Mutating a nanobody against acyl carrier protein

The surface that the nanobody covers on acyl carrier protein from Bdellovibrio bacteriovorus is mostly helical and strongly acidic. Glutamates and aspartates surround a small hydrophobic patch of leucine, valine and methionine, and an adjoining loop offers exposed backbone.

Target sequence: MAIHPKVKDIIVEQLGVDPDKVKAEASFIDDLGADSLDIVELVMAMEEEFDLEIPDEDAEKLKTVQDVASYLEKKGKA

Starting nanobody: EVQLVESGGGLVKPGGSLRLSCAASGRTFEDLYLAWFRQAPGKEREFVSAIPRRGRTLYADSVKGRFTISRDNAKNSLYLQMNSLRAEDTAVYYCAASSTGRRFRRAEYLEYWGQGTLVTVSS

All structures and outcomes here are computed predictions, and none comes from an experiment. Residues are numbered sequentially along each chain, without an antibody numbering scheme. Mutations are always in the nanobody, and each mutant is made from and compared with the baseline, the best design so far. The first baseline is the starting nanobody, which cannot be placed reliably on the target.

1. P52L and R56I in CDR2, with R103L in CDR3, are predicted to be deleterious. Two positive charges give way to hydrophobic side chains, which may suit an acidic target poorly. Neither design has a dependable binding mode, so contacts cannot explain the result.

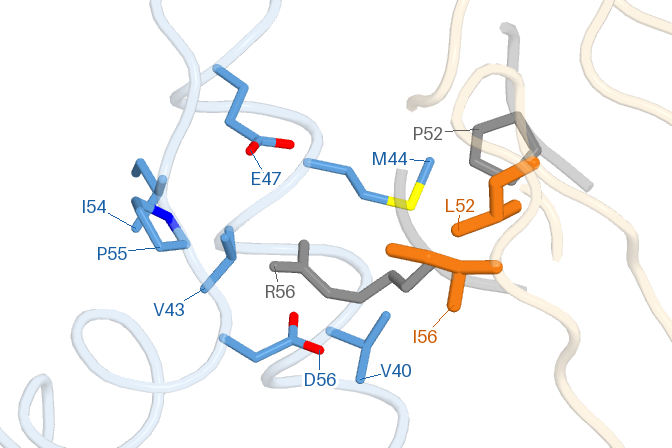
R56I and P52L near target M44, E47 and D56, with old side chains in gray, new ones in orange and target residues in blue. The close-ups each come from a single predicted structure, whose polar contacts are dashed; the text goes by what most predictions agree on, which may be fewer bonds.

2. With Y33I in CDR1 and R54F in CDR2, computed binding goes up. A defined complex emerges, in which I33 rests against target E48 and F54 lies across target E47, D51, L52 and E53. The flat ring plausibly suits this loop, though either mutation could be responsible. This mutant becomes the baseline.

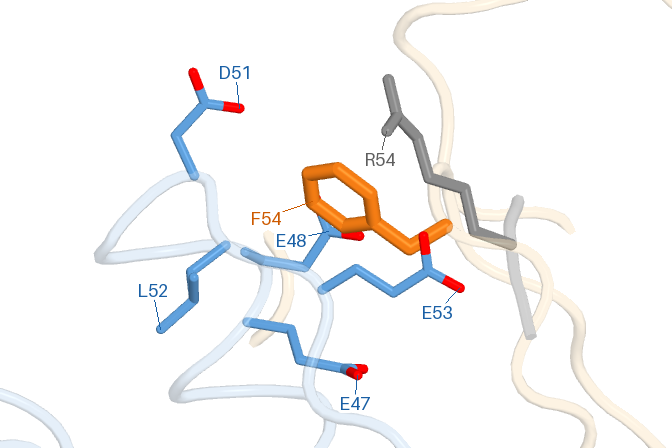
R54F beside target E47, E48, D51, L52 and E53.

3. R56Y in CDR2 and G101H in CDR3 make the modelled interaction much weaker. In the baseline, R56 lies over target V43 and M44, forms salt bridges with E47 and D56, and hydrogen-bonds to the backbone of I54. G101 just grazes target Q14, A45 and E48. Tyrosine cannot replace the salt bridges, and histidine may crowd the interface. The mutant has no reliable placement.

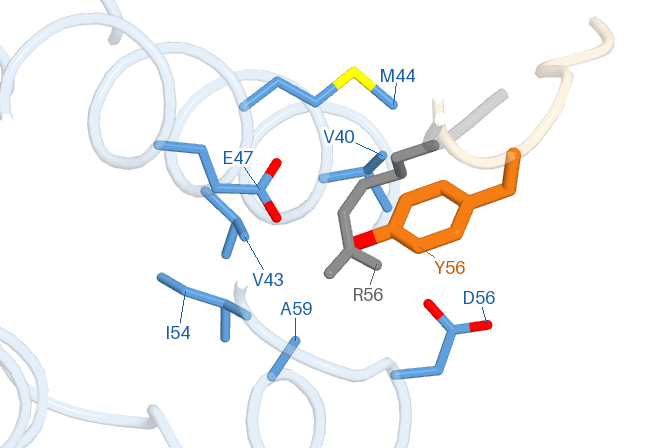
R56Y among target V43, M44, E47, I54 and D56.

4. For R102K and R105Y, both in CDR3, predicted affinity is much lower. R102 normally touches target I10 and pairs with E13 and E49, while R105 touches target L37 and pairs with D38 and E41. The mutant's binding mode is uncertain, but tyrosine removes a charge, and lysine may span neighboring carboxylates less well than arginine.

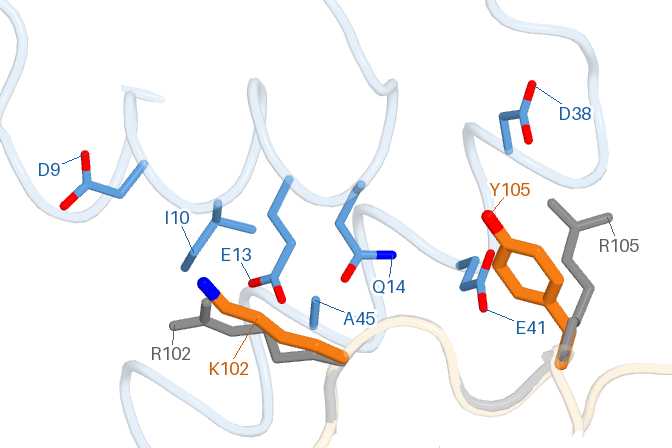
R105Y and R102K overlaid on the baseline pose, near target I10, E13, D38 and E41.

5. F54L with R105K is computed to be unfavorable. The ring on the target's loop shrinks to an aliphatic side chain, the arginine between target D38 and E41 becomes an amine, and the complex is no longer well defined. Keeping hydrophobicity and charge is evidently not enough at one or both positions.

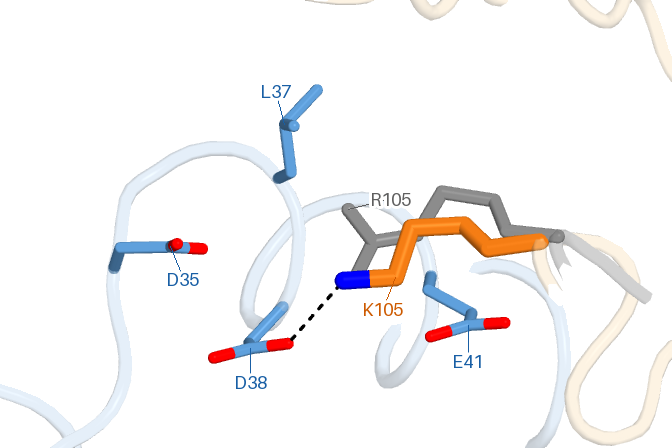
R105K beside target D35, L37, D38 and E41.

6. Computed binding drops sharply with R56K and R105G. Glycine has no side chain to reach target D38 and E41, and lysine offers fewer hydrogen-bond donors to target E47, D56 and I54. No trustworthy pose remains, and the two effects cannot be separated.

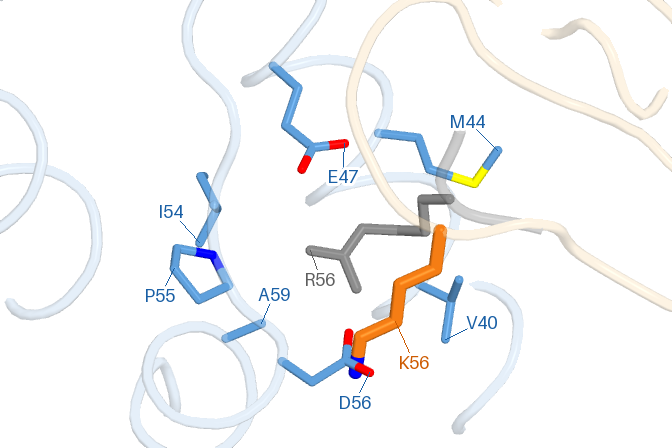
R56K overlaid on the baseline pose, near target M44, E47, I54 and D56.

7. I33Y and F54K lower the predicted affinity. The starting tyrosine replaces the isoleucine that meets target E48, and a flexible cation replaces the ring on the loop. Like the starting design, this mutant lacks a clear placement, which suggests that positive charge does not suit every position facing this acidic surface.

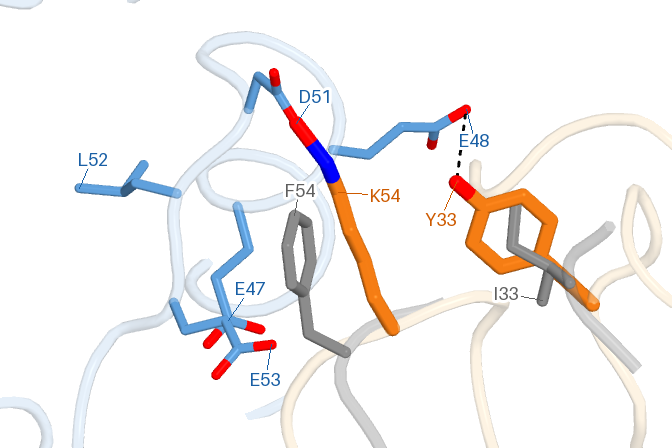
F54K and I33Y near target E47, E48, D51, L52 and E53.

8. The CDR2 pair P52K and Y59W is predicted to be deleterious. In the baseline, P52 sits against target M44 and Y59 brushes target L37. Larger side chains may fit poorly at this hydrophobic patch, although the mutant's structure is too uncertain to show it.

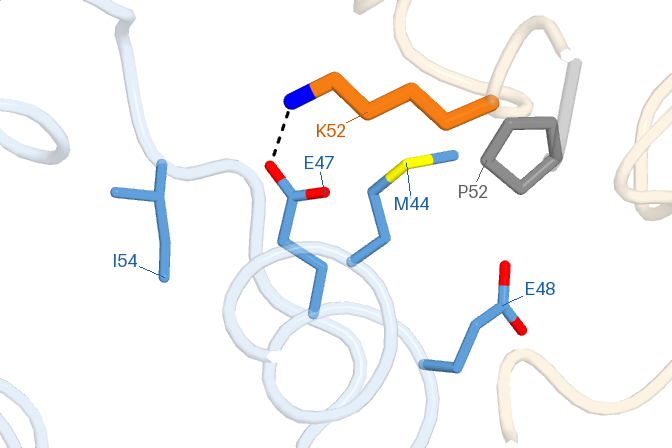
P52K near target M44, E47, E48 and I54.

9. With P52S in CDR2 and S99E in CDR3, the modelled interaction gets much stronger. S52 only skims target M44 and E47, and E99 grazes target E48, where S99 has no steady contact. Nanobody L58 gains contact with target E41, while I33 loses its contact with target E48 and R53 loses its backbone-mediated hydrogen bonds to that residue. These shifts do not explain so large a gain; removing proline may let CDR2 settle differently. Both mutations enter the baseline.

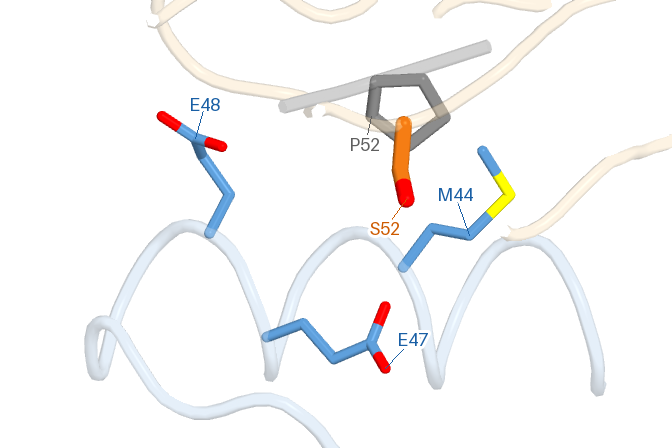
P52S beside target M44, E47 and E48.

10. D31N in CDR1 and R103S in CDR3 bring computed binding down. N31 gives up a faint contact with target E48. R103 lies along target E13 and Q14, whereas S103 hydrogen-bonds to target E41 instead. Losing a long cationic side chain is a plausible cost, which new contacts from nanobody I33, R53 and L58 do not offset.

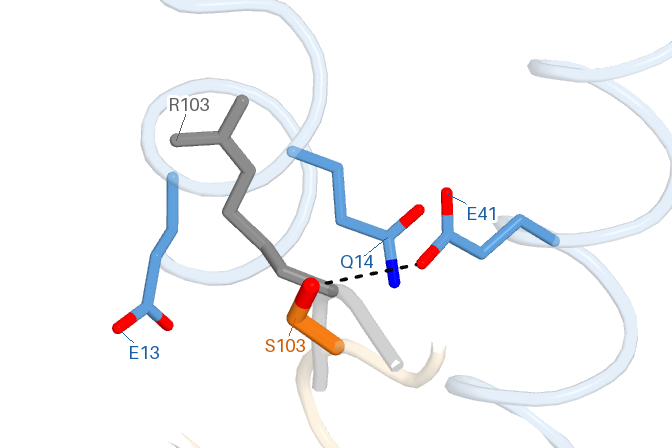
R103S with target E13, Q14 and E41.

11. F54I in CDR2 and F104N in CDR3 are computed to be strongly unfavorable. I54 still meets target E47 and E53 but no longer reaches L52. N104 keeps the backbone hydrogen bond to target E41 but loses the ring's packing against E41 and M44. Nanobody R53 also loses its salt bridge to target D51. Reduced hydrophobic contact at either site could account for the drop.

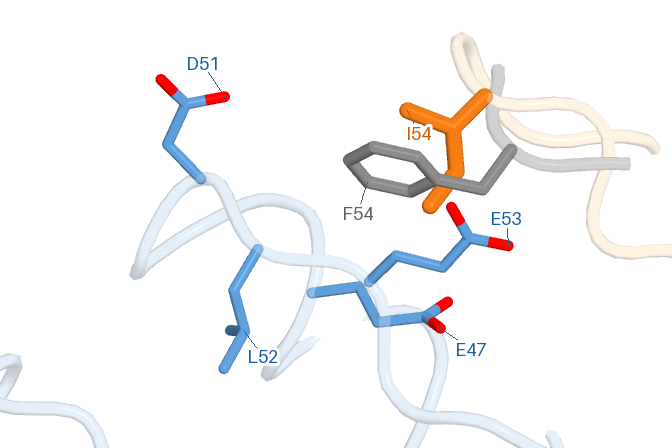
F54I beside target E47, D51, L52 and E53.

12. Predicted affinity is lower with R56K and R102T. K56 reproduces the arginine's contacts, including the salt bridges to target E47 and D56. T102 still touches target E13 but loses I10 and the salt bridges to E13 and E49. The contacts therefore point to position 102, even though threonine removes a like-charge approach to target K6.

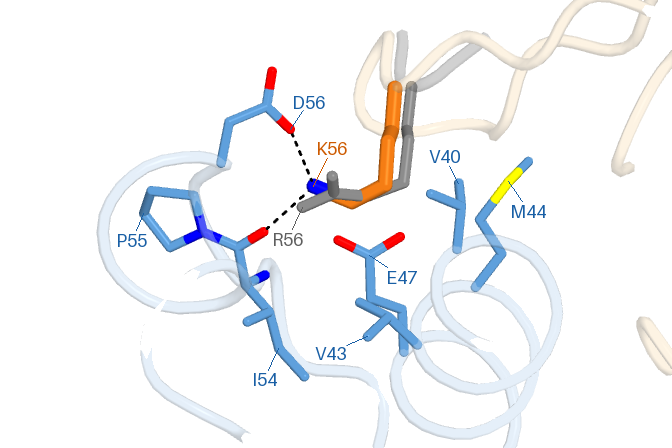
R56K among target V43, M44, E47, I54 and D56.

13. F54R, E99S and F104L together weaken the modelled interaction greatly. R54 gains a salt bridge to target D51 and hydrogen bonds to the loop backbone, but it leaves target E47, and nanobody R53 loses its own bridge to D51. The adjacent arginines may be competing for one carboxylate. S99 loses a faint contact with target E48, and L104 keeps only its backbone bond to target E41, so no single mutation can be blamed.

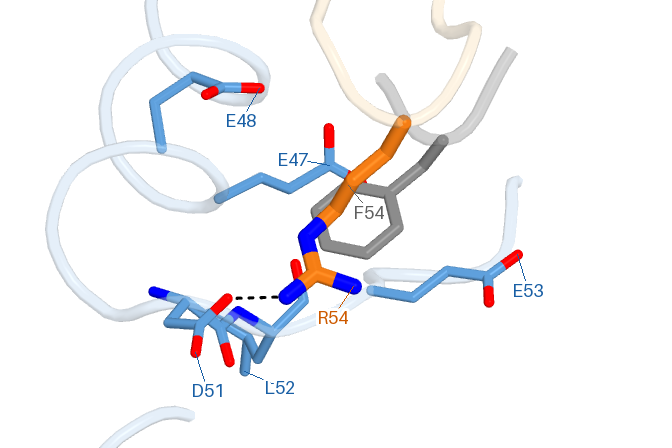
F54R near target E47, E48, D51, L52 and E53.

14. R56I, R103T and R105Y are predicted to be highly deleterious. They remove the arginines that engage target E47 and D56, E13 and Q14, and D38 and E41, respectively. The nanobody can no longer be placed with confidence, probably because so much complementary charge is gone.

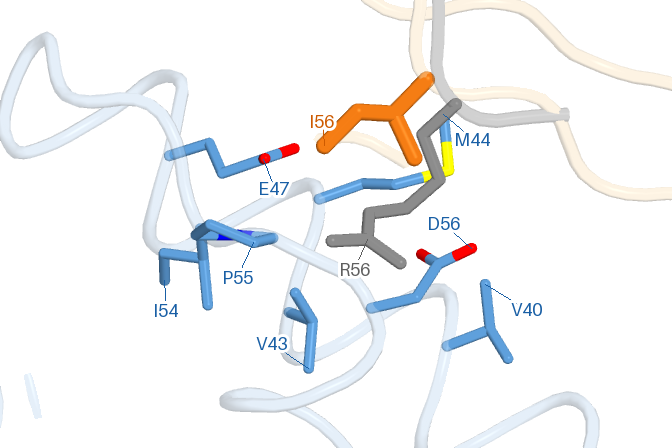
R56I among target V43, M44, E47, I54 and D56.

15. With R53H, R56W and G101Y, computed binding falls steeply. Baseline R53 forms salt bridges with target E48 and D51, next to those that R56 makes with E47 and D56. Largely uncharged rings are unlikely to replace either set, and tyrosine adds bulk where glycine approaches target Q14, A45 and E48. The mutant's binding mode is unresolved.

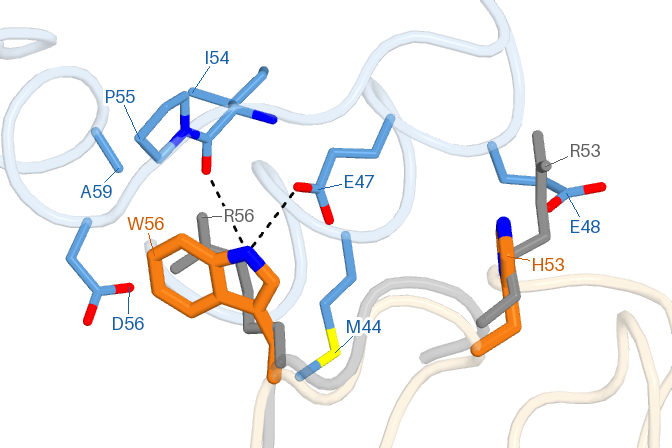
R56W and R53H near target M44, E47, E48 and D56.

16. D31L, Y59V and F104L, one in each CDR, raise the predicted affinity. Positions 31 and 59 keep their glancing contacts with target E48 and L37, respectively. L104 retains the backbone bond to target E41 and, unlike in mutant 13, stays against M44. Nanobody I33 regains target E48, and R103 adds a hydrogen bond to the backbone of target E13. Removing an aspartate near E48 may ease repulsion, but no mutation is tested alone. All three join the baseline.

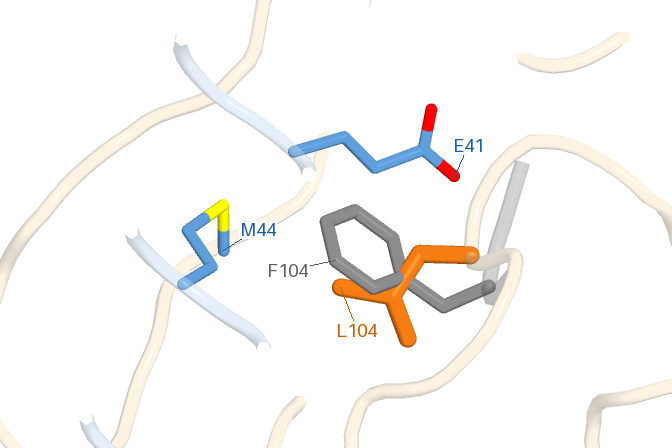
F104L beside target E41 and M44.

17. I51F in CDR2 with R103S is computed to be very unfavorable. F51 loses the isoleucine's light contact with target M44, and nanobody L104 also comes away from M44. S103 makes backbone hydrogen bonds to target Q14 and E41 but gives up the arginine's hold on E13. Wider contact by nanobody F54 does not compensate. The drop is larger than in mutant 10, perhaps because the hydrophobic patch is disturbed too.

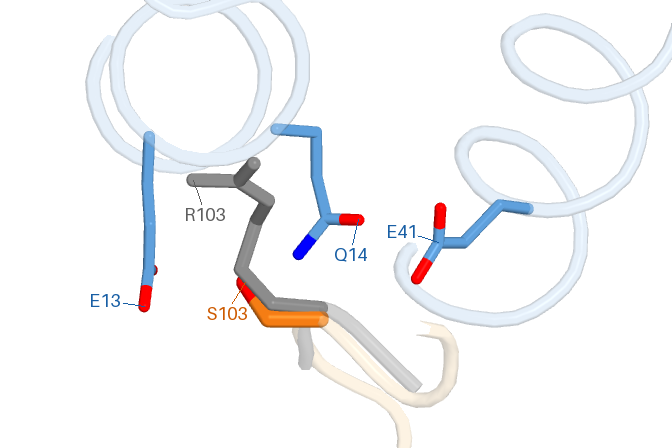
R103S near target E13, Q14 and E41.

18. The CDR3 mutations R103A and Y109F leave predicted affinity far lower. A103 keeps its backbone bond to target Q14 but loses the packing along E13 and Q14 and the hydrogen bond to the E13 backbone. F109 sits more firmly against target E13 than the tyrosine does. As with serine at 103, the missing arginine is the likelier cause.

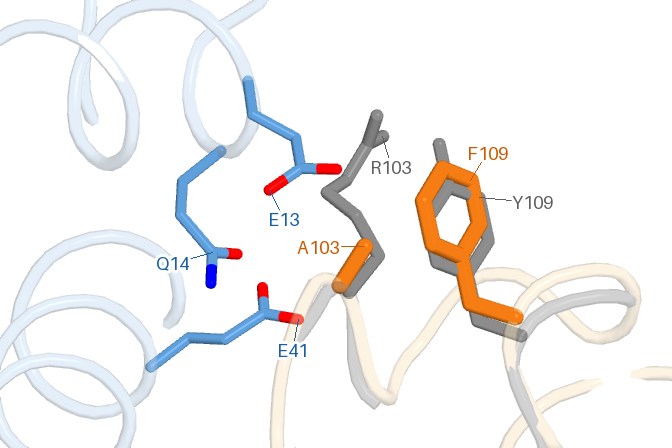
R103A and Y109F with target E13, Q14 and E41.

The best design is mutant 16, which carries D31L, Y33I, P52S, R54F, Y59V, S99E and F104L. Its interface is modelled with confidence, and its predicted binding is far stronger than that of the starting nanobody.

Final sequence: EVQLVESGGGLVKPGGSLRLSCAASGRTFELLILAWFRQAPGKEREFVSAISRFGRTLVADSVKGRFTISRDNAKNSLYLQMNSLRAEDTAVYYCAASETGRRLRRAEYLEYWGQGTLVTVSS

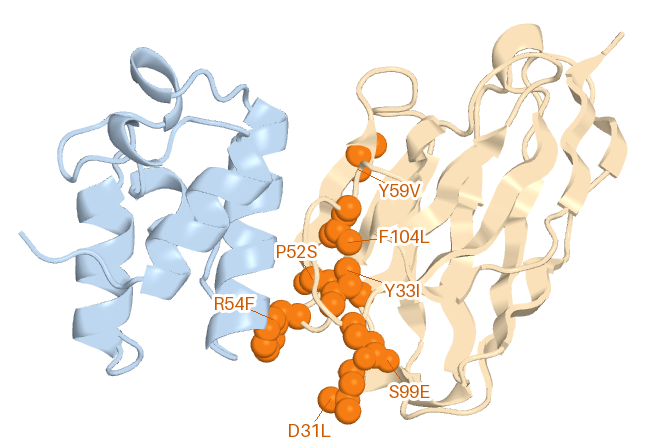
The final complex, with the target in pale blue, the nanobody in pale orange and side chains that differ from the start as orange spheres.

For this target, the predictions favor a binder that meets the acidic residues with arginines from CDR2 and CDR3. R53 pairs with target E48 and D51, R56 with E47 and D56, R102 with E13 and E49, and R105 with D38 and E41, while R103 lies along E13 and Q14. Every mutant that replaces one of these fares worse, although always alongside other mutations, and lysine can preserve the contacts at 56.

They also favor hydrophobic side chains between the charges: phenylalanine at 54 against the target's L52 and E53, leucines at 58 and 104 on the patch around target M44, and isoleucine at 33 against target E48. Serine at 52 and glutamate at 99 are favored as a pair, for reasons the contacts leave open. The predictions argue against trading the interface arginines for short or uncharged residues, putting a cation or a smaller aliphatic side chain at 54, and adding bulk at 51, 52 or 101.